# Side-chain replacements in a nanobody against a Niallia taxi AraC family regulator

Target, an AraC family transcriptional regulator from Niallia taxi: MARLADKQRNNVAPSNSYIKKALTFIHQHYDCDIQVKDIASILNLHPGYFHRIFKQHIGCTVMEYLSSVRMDKAKMLLSDTDISISDVPDYVGINSTQYFSALFKKHTLETPLLYRRKHQTIRNTIPRDDVIIENSSYNFTPF

Starting nanobody, numbered sequentially along the chain: QVQLQESGGGLVQAGGSLRLSCAASGNTSGIKGMGWYRQAPGKEREFVAAIFSKDSTEYADSVKGRFTISRDNAKNTVYLQMNSLKPEDTAVYYCASFGTDYWGQGTQVTVSS

Backbone model:
């Protein structure tokens, strides 16, 4: 008298599969100008359904997640490369330098310029103690 | 407005190859990427492949390794190279834009066993 088939529904995890695909897509294509409807279309899903299952499983909206991924990549570019600050937004899929700067400051509490100055790996050899004189001394990386 | 025109469809034997083209004309400035969808008789339209402005690509699992999407920006044209074709690839193939909602009229691909 086993009714386990009623409790073992096939494809009960299709939403988990779609979410895994969505996350993979976002991490592979974050640098493109993409929208929720585009991701849903690629997954063969209605945008409303996709938005709902994504928020349910991830805990934030698709665009919030995408912004977080873009900001993480921007931090790496600012700390690990000499890419011009004005070019960083395009590298992470953001069309507006003004919007990028506002978003970056919201996420990190620092402007892109300040973040680079504090965290850039090639500048870690600059003495930190009382000799940092940003206004009256040499600046090694003008922006 | 944008017009999308597919070409290159036809009849091919299983295991064969076809190359589809999609030429975009008109004001394409709002297009974020281009892609291919297909619809077999009695089935819902499904995603096949996409290419975005930085040439990153995405493929449906059913076509990975067999289909390749590419573009020629000088011609405003996107291509779908379809290799190792199977009868289940038989469908009308539609070109579509991302960022905007333009669609072509479709081109028939028929793969015979």
């Amino acid at each position: 008298m086993a009714r386990l088939a009623d409790k073992q529904r096939n494809n009960v995890a299709p939403s988990n599969s779609y979410i895994k695909k969505a996350l993979t897509f976002i991490h592979q294509h974050y640098d493109c100008d993409i929208q929720v409807k585009d991701i849903a279309s690629i997954l063969n899903l209605h945008p409303g359904y996709f938005h709902r299952i994504f928020k349910q499983h991830i805990g934030c909206t698709v665009m919030e997640y995408l912004s977080s991924v873009r900001m993480d990549k921007a931090k790496m570019l600012l700390s690990d490369t000499d890419i011009s600050i004005s070019d960083v937004p395009d590298y992470v899929g953001i069309n507006s330098t003004q919007y990028f700067s506002a978003l970056f400051k919201k996420h990190t509490l620092e402007t892109p310029l300040l973040y680079r100055r504090k965290h850039q790996t090639i500048r870690n050899t600059i003495p930190r103690d009382d000799v940092i004189i940003e206004n009256s001394s040499y600046n090694f990386t003008p922006f | 407005q944008v017009q999308l025109q597919e070409s290159g469809g036809g009849l091919v034997q299983a295991g064969g190859s076809l190359r589809l083209s999609c030429a975009a004309s008109g004001n394409t400035s709002g297009i974020k990427g281009m892609g291919w969808y297909r619809q077999a008789p009695g089935k819902e339209r499904e995603f096949v492949a996409a290419i975005f402005s930085k040439d990153s690509t995405e493929y449906a699992d059913s076509v990975k390794g067999r289909f390749t999407i590419s573009r020629d920006n000088a011609k405003n044209t996107v291509y779908l190279q379809m290799n190792s074709l199977k009868p289940e690839d038989t469908a009308v193939y539609y070109c579509a834009s991302f960022g905007t909602d333009y669609w072509g009229q479709g081109t028939q691909v028929t793969v015979s066993s």

All structures and binding outcomes here were predicted by computer, not measured.

## Glu58→Leu

Glu58, in the binder's CDR2, lay against target Phe25 and hydrogen-bonded to target His29. Replacing it with leucine was expected to reduce affinity sharply. No reliable pose emerged, but leucine cannot make that hydrogen bond, which may have contributed.

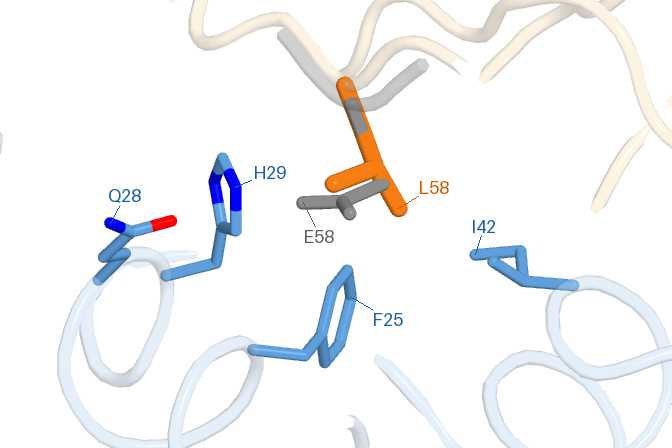
Glu58→Leu near target Phe25 and His29, with the old side chain gray, the new one orange and target residues blue. Dashes in these pictures mark polar contacts in a single prediction; the description keeps to bonds found in a majority of the models.

## Ser56→Tyr/Gly99→Asn

In CDR2, Ser56 hydrogen-bonded to target His29, while Gly99 in CDR3 only grazed target Lys37 and Asp38. This variant was a far poorer predicted binder. Its placement was uncertain, and although either larger side chain might have crowded the interface, their effects could not be separated.

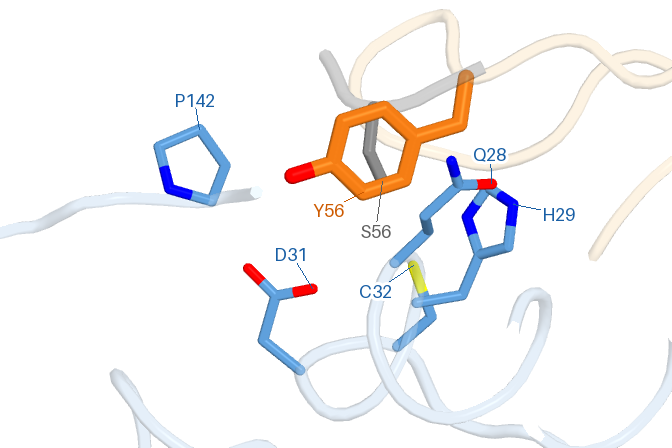
Ser56→Tyr beside target Gln28, His29 and Asp31.

## Gly30→Ser/Glu58→Tyr

Gly30 in CDR1 made no consistent target contact, whereas Glu58 touched target Phe25 and His29. The double variant was predicted to bind more weakly and could not be positioned reliably. Tyrosine seemed the likelier cause, since it put a bulky ring at a contact site.

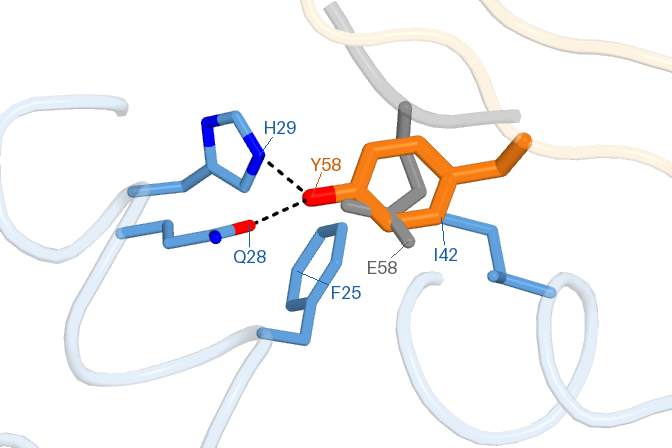
Glu58→Tyr beside target Phe25, His29 and Ile42.

## Phe52→Gly

The CDR2 residue Phe52 nestled against target Phe25, Cys32, Ile34 and Ile42. With glycine there, the nanobody was predicted to bind much more weakly. No dependable pose remained, probably because removing the ring left this hydrophobic patch unfilled.

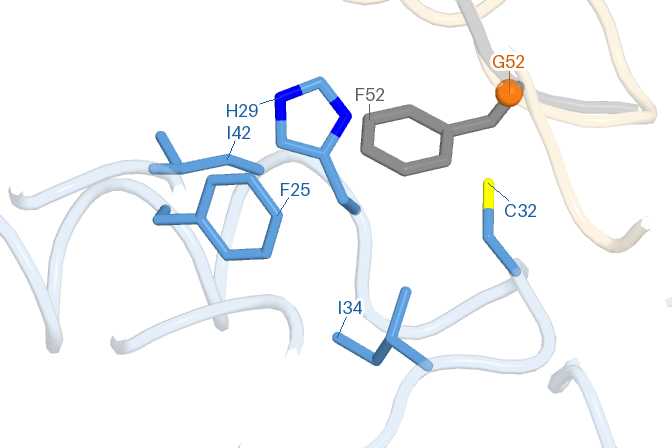
Phe52→Gly overlaid on the earlier pose, with target Phe25, Cys32, Ile34 and Ile42.

## Glu58→Thr/Phe98→Tyr

Glu58 contacted target Phe25 and His29, and Phe98 in CDR3 rested on target Asp38 and Ile42. Together, the replacements were expected to enhance affinity greatly, and both were carried forward in the best design so far.

Thr58 kept the Phe25 contact without bonding to His29, so that bond was evidently dispensable. Tyr98 retained both of its predecessor's partners, while binder Lys54 lost a salt bridge to target Asp90. Compact, uncharged threonine may have fitted better beside Phe25, or tyrosine's hydroxyl may have suited the polar surroundings of Asp38. Neither could be credited alone.

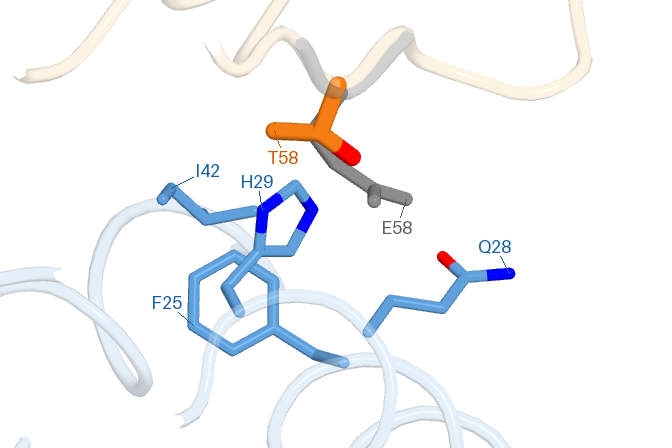
Glu58→Thr next to target Phe25, His29 and Ile42.

## Phe52→Trp/Gly99→Arg

Phe52 covered the target's hydrophobic patch, and Gly99 now brushed target Gln35 and Asp38. The variant was a poorer predicted binder than the best design so far.

Trp52 kept the patch contacts and also reached target His29 and Asp38. Arg99 met target Gln35 and formed a salt bridge with target Asp33, as binder Lys32 lost its own. Binder Thr58 traded its Phe25 packing for a hydrogen bond to His29. The larger side chains may have gained contacts by disturbing more useful ones.

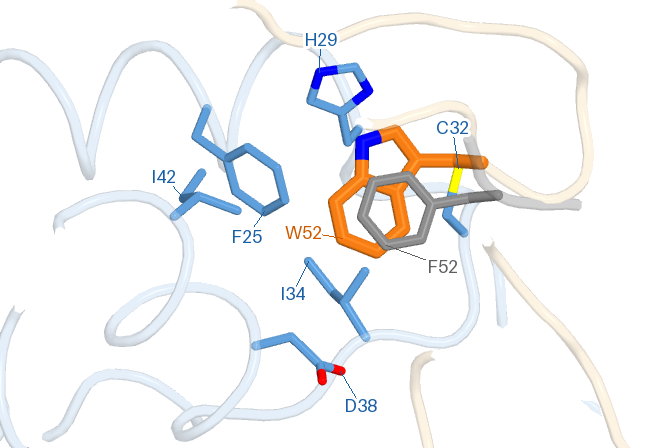
Phe52→Trp among target Phe25, His29, Cys32, Ile34, Asp38 and Ile42.

## Phe52→Ile

Isoleucine took the place of the ring that touched target Phe25, Cys32, Ile34 and Ile42. This was expected to reduce affinity severely, and the modelled complex was unreliable. Hydrophobicity alone apparently did not suffice, perhaps because a short, branched side chain could not span the patch.

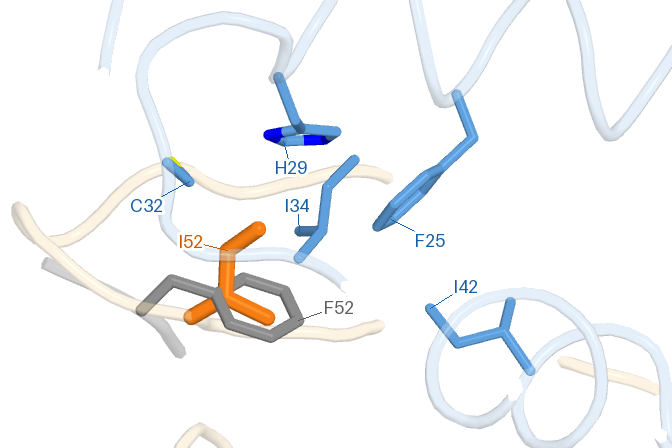
Phe52→Ile facing target Phe25, Cys32, Ile34 and Ile42.

## Thr58→Ser

Binder Thr58 leaned on target Phe25. Serine made the nanobody a much poorer predicted binder, with no well-defined pose. It keeps threonine's hydroxyl but lacks the methyl group, suggesting that this small nonpolar piece mattered for packing.

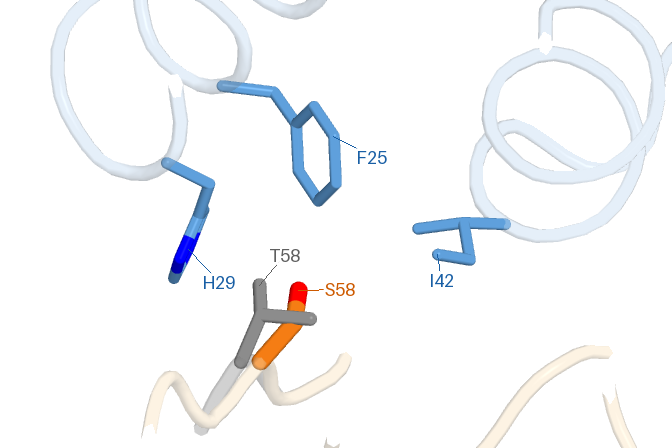
Thr58→Ser overlaid on the earlier pose, with target Phe25, His29 and Ile42.

## Lys32→Thr

In CDR1, Lys32 lay against target Asp33 and formed a salt bridge with it. The threonine variant was predicted to bind more tightly and became the best design so far.

Thr32 still touched Asp33 but hydrogen-bonded to its backbone. Exposed salt bridges often contribute little, because water competes for the charges and a flexible lysine must be held still. A short side chain anchored to this target loop's backbone may have been more economical.

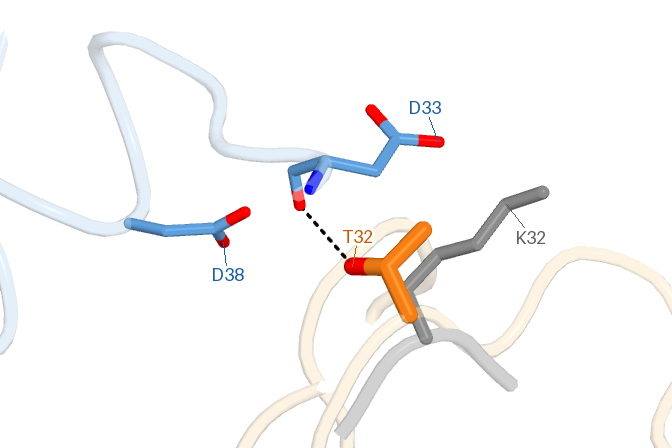
Lys32→Thr near target Asp33 and Asp38.

## Ser53→Glu/Thr57→Pro

These CDR2 residues made only light contact, Ser53 with target Asp31, Cys32 and Asp33, and Thr57 with target His29. Replacing both was expected to reduce affinity substantially, and no trustworthy pose was found. Glutamate could have been repelled by the two aspartates, or proline could have distorted the binder's backbone.

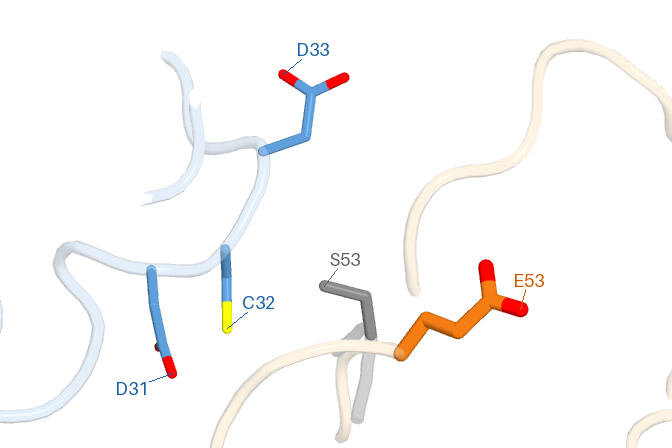
Ser53→Glu overlaid on the earlier pose, with target Asp31, Cys32 and Asp33.

## Gly30→Ser

Binder Gly30, which had no lasting target contact, was now replaced alone. Predicted affinity was essentially unchanged, and glycine was retained. Ser30 did not engage the target either, which supported tyrosine as the cause of the earlier loss with Gly30→Ser/Glu58→Tyr.

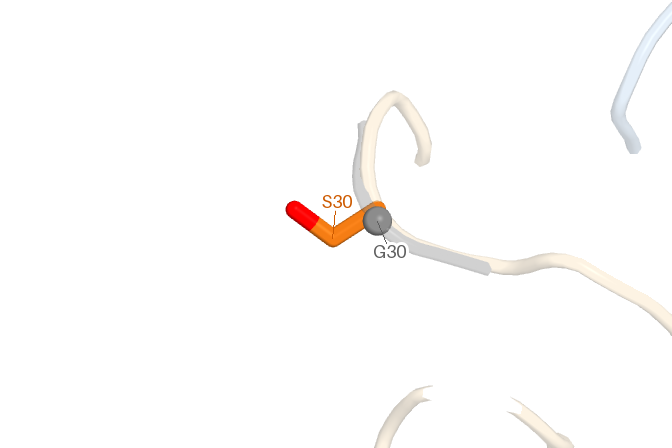
Gly30→Ser with the old binder overlaid on the new pose and no target residue close enough to draw.

## Phe52→His/Asp101→Gln

Phe52 sat in the hydrophobic patch. Asp101 in CDR3 had originally formed a salt bridge with target Lys37 but no longer made a steady contact. This variant was predicted to bind far more weakly, and its pose was unresolved. A smaller, polar histidine probably suited the patch badly, although Gln101 may have contributed.

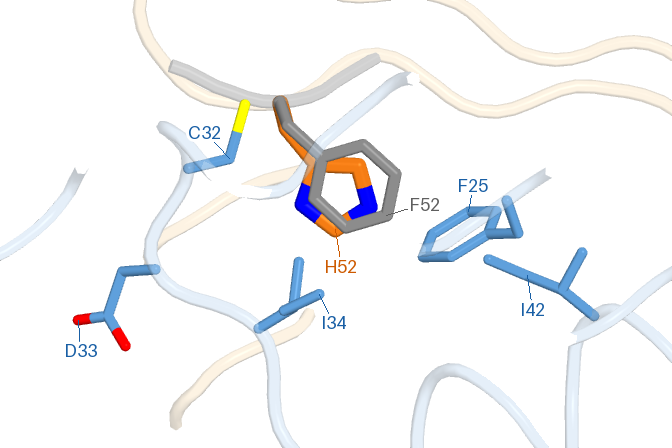
Phe52→His overlaid on the earlier pose, with target Phe25, Cys32, Ile34 and Ile42.

## Thr58→Tyr

By this point, binder Thr58 touched both Phe25 and Ile42 of the target. Tyrosine was expected to reduce affinity. It kept both contacts, but binder Thr32 lost its hydrogen bond to the target's Asp33 backbone. The large ring may have nudged the nanobody out of position.

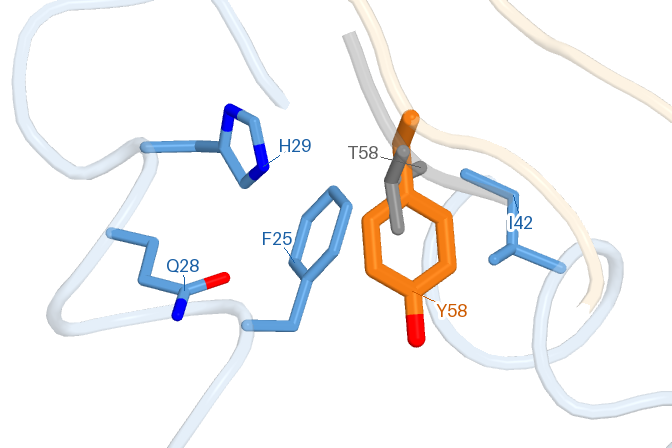
Thr58→Tyr alongside target Phe25, His29 and Ile42.

## Thr100→Phe

Thr100 in CDR3 only skimmed target Lys37. The phenylalanine variant was a markedly poorer predicted binder. Phe100 found no stable partner on the target, and the contacts did not explain so large a loss.

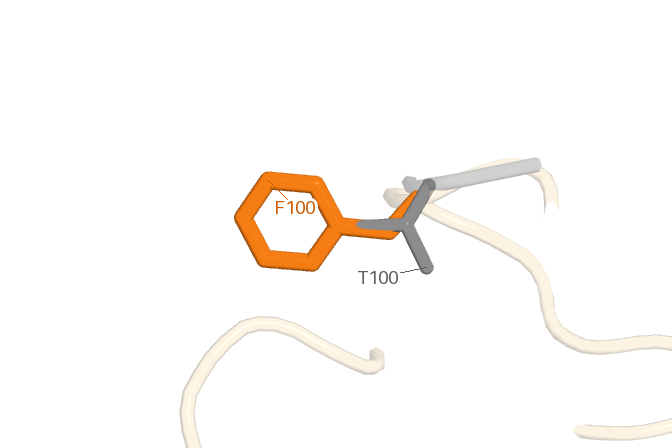
Thr100→Phe, with no target residue near enough to draw.

## Tyr98→His

Binder Tyr98 lay across target Asp38 and Ile42. With histidine, the nanobody was predicted to bind more weakly.

His98 touched Asp38 and hydrogen-bonded to it, but no longer reached Ile42. The hydrogen bond to the target's Asp33 backbone also passed from binder Thr32 to binder Ser53. The new polar contacts apparently did not make up for the lost hydrophobic packing.

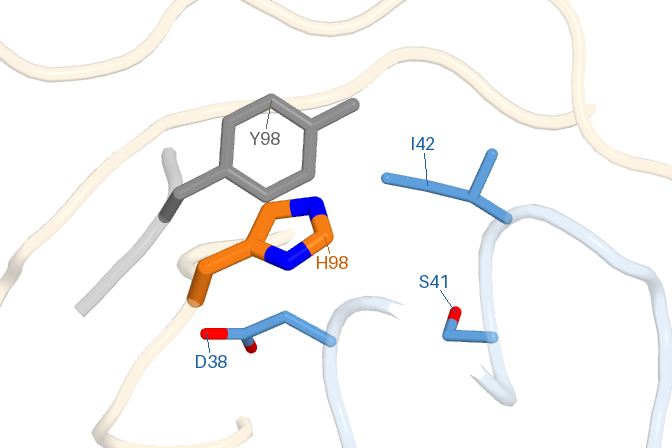
Tyr98→His beside target Asp38, Ser41 and Ile42.

## Tyr98→Leu

Leucine replaced the same CDR3 ring spanning target Asp38 and Ile42. This was expected to reduce affinity considerably. Leu98 made only glancing contact with Asp38 and none with Ile42, suggesting that the site needed a broad aromatic ring to reach both.

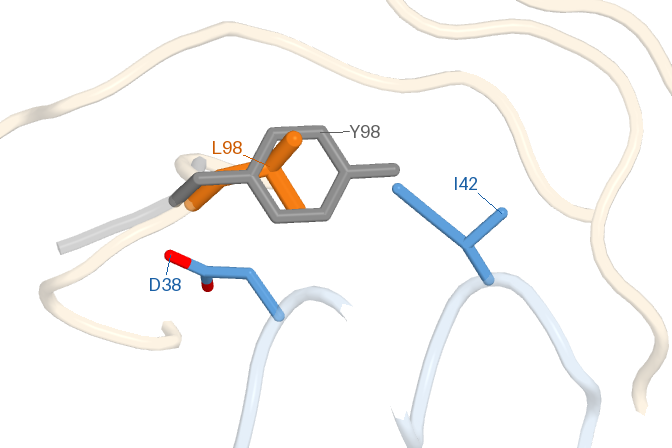
Tyr98→Leu near target Asp38 and Ile42.

## The final design and what the target favors

The best design overall carried Lys32→Thr/Glu58→Thr/Phe98→Tyr. It had a confidently modelled interface and was predicted to bind far more tightly than the starting nanobody.

Final sequence: QVQLQESGGGLVQAGGSLRLSCAASGNTSGITGMGWYRQAPGKEREFVAAIFSKDSTTYADSVKGRFTISRDNAKNTVYLQMNSLKPEDTAVYYCASYGTDYWGQGTQVTVSS

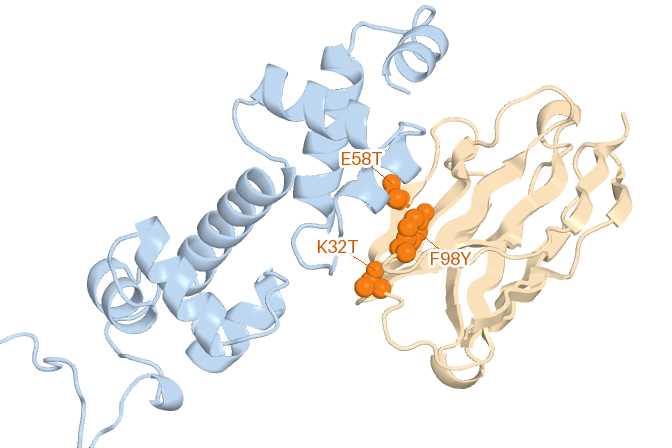
The final complex, with the target pale blue, the binder pale orange and the side chains that differ from the start as orange spheres.

The predictions favored close coverage of the target's Phe25, Cys32, Ile34 and Ile42. Binder position 52 did best with phenylalanine. Position 58 favored compact, branched threonine against Phe25 and Ile42, and position 98 favored tyrosine over histidine or leucine for bridging Asp38 and Ile42.

Around this core, the predictions favored threonine over lysine at binder position 32, bonding to the target's Asp33 backbone. Further hydrogen bonds ran from binder Ser56 to target His29, from Lys54 to the target backbone at Asp31 and Asp90, and from the Gly99 backbone to target Asp38. In the binder's framework, Tyr37 bonded to target Ser41, and Phe47 touched target Ile42 and made a backbone hydrogen bond to target Asn44. None of these further contacts was tested alone.

The predictions argued against shrinking the rings at binder positions 52 and 98, placing serine, leucine or tyrosine at 58, or putting phenylalanine at 100. Less certainly, because these replacements came in pairs, they disfavored tryptophan at 52, larger side chains at 56 and 99, proline at 57, and an acidic residue at 53 facing the target's Asp31 and Asp33.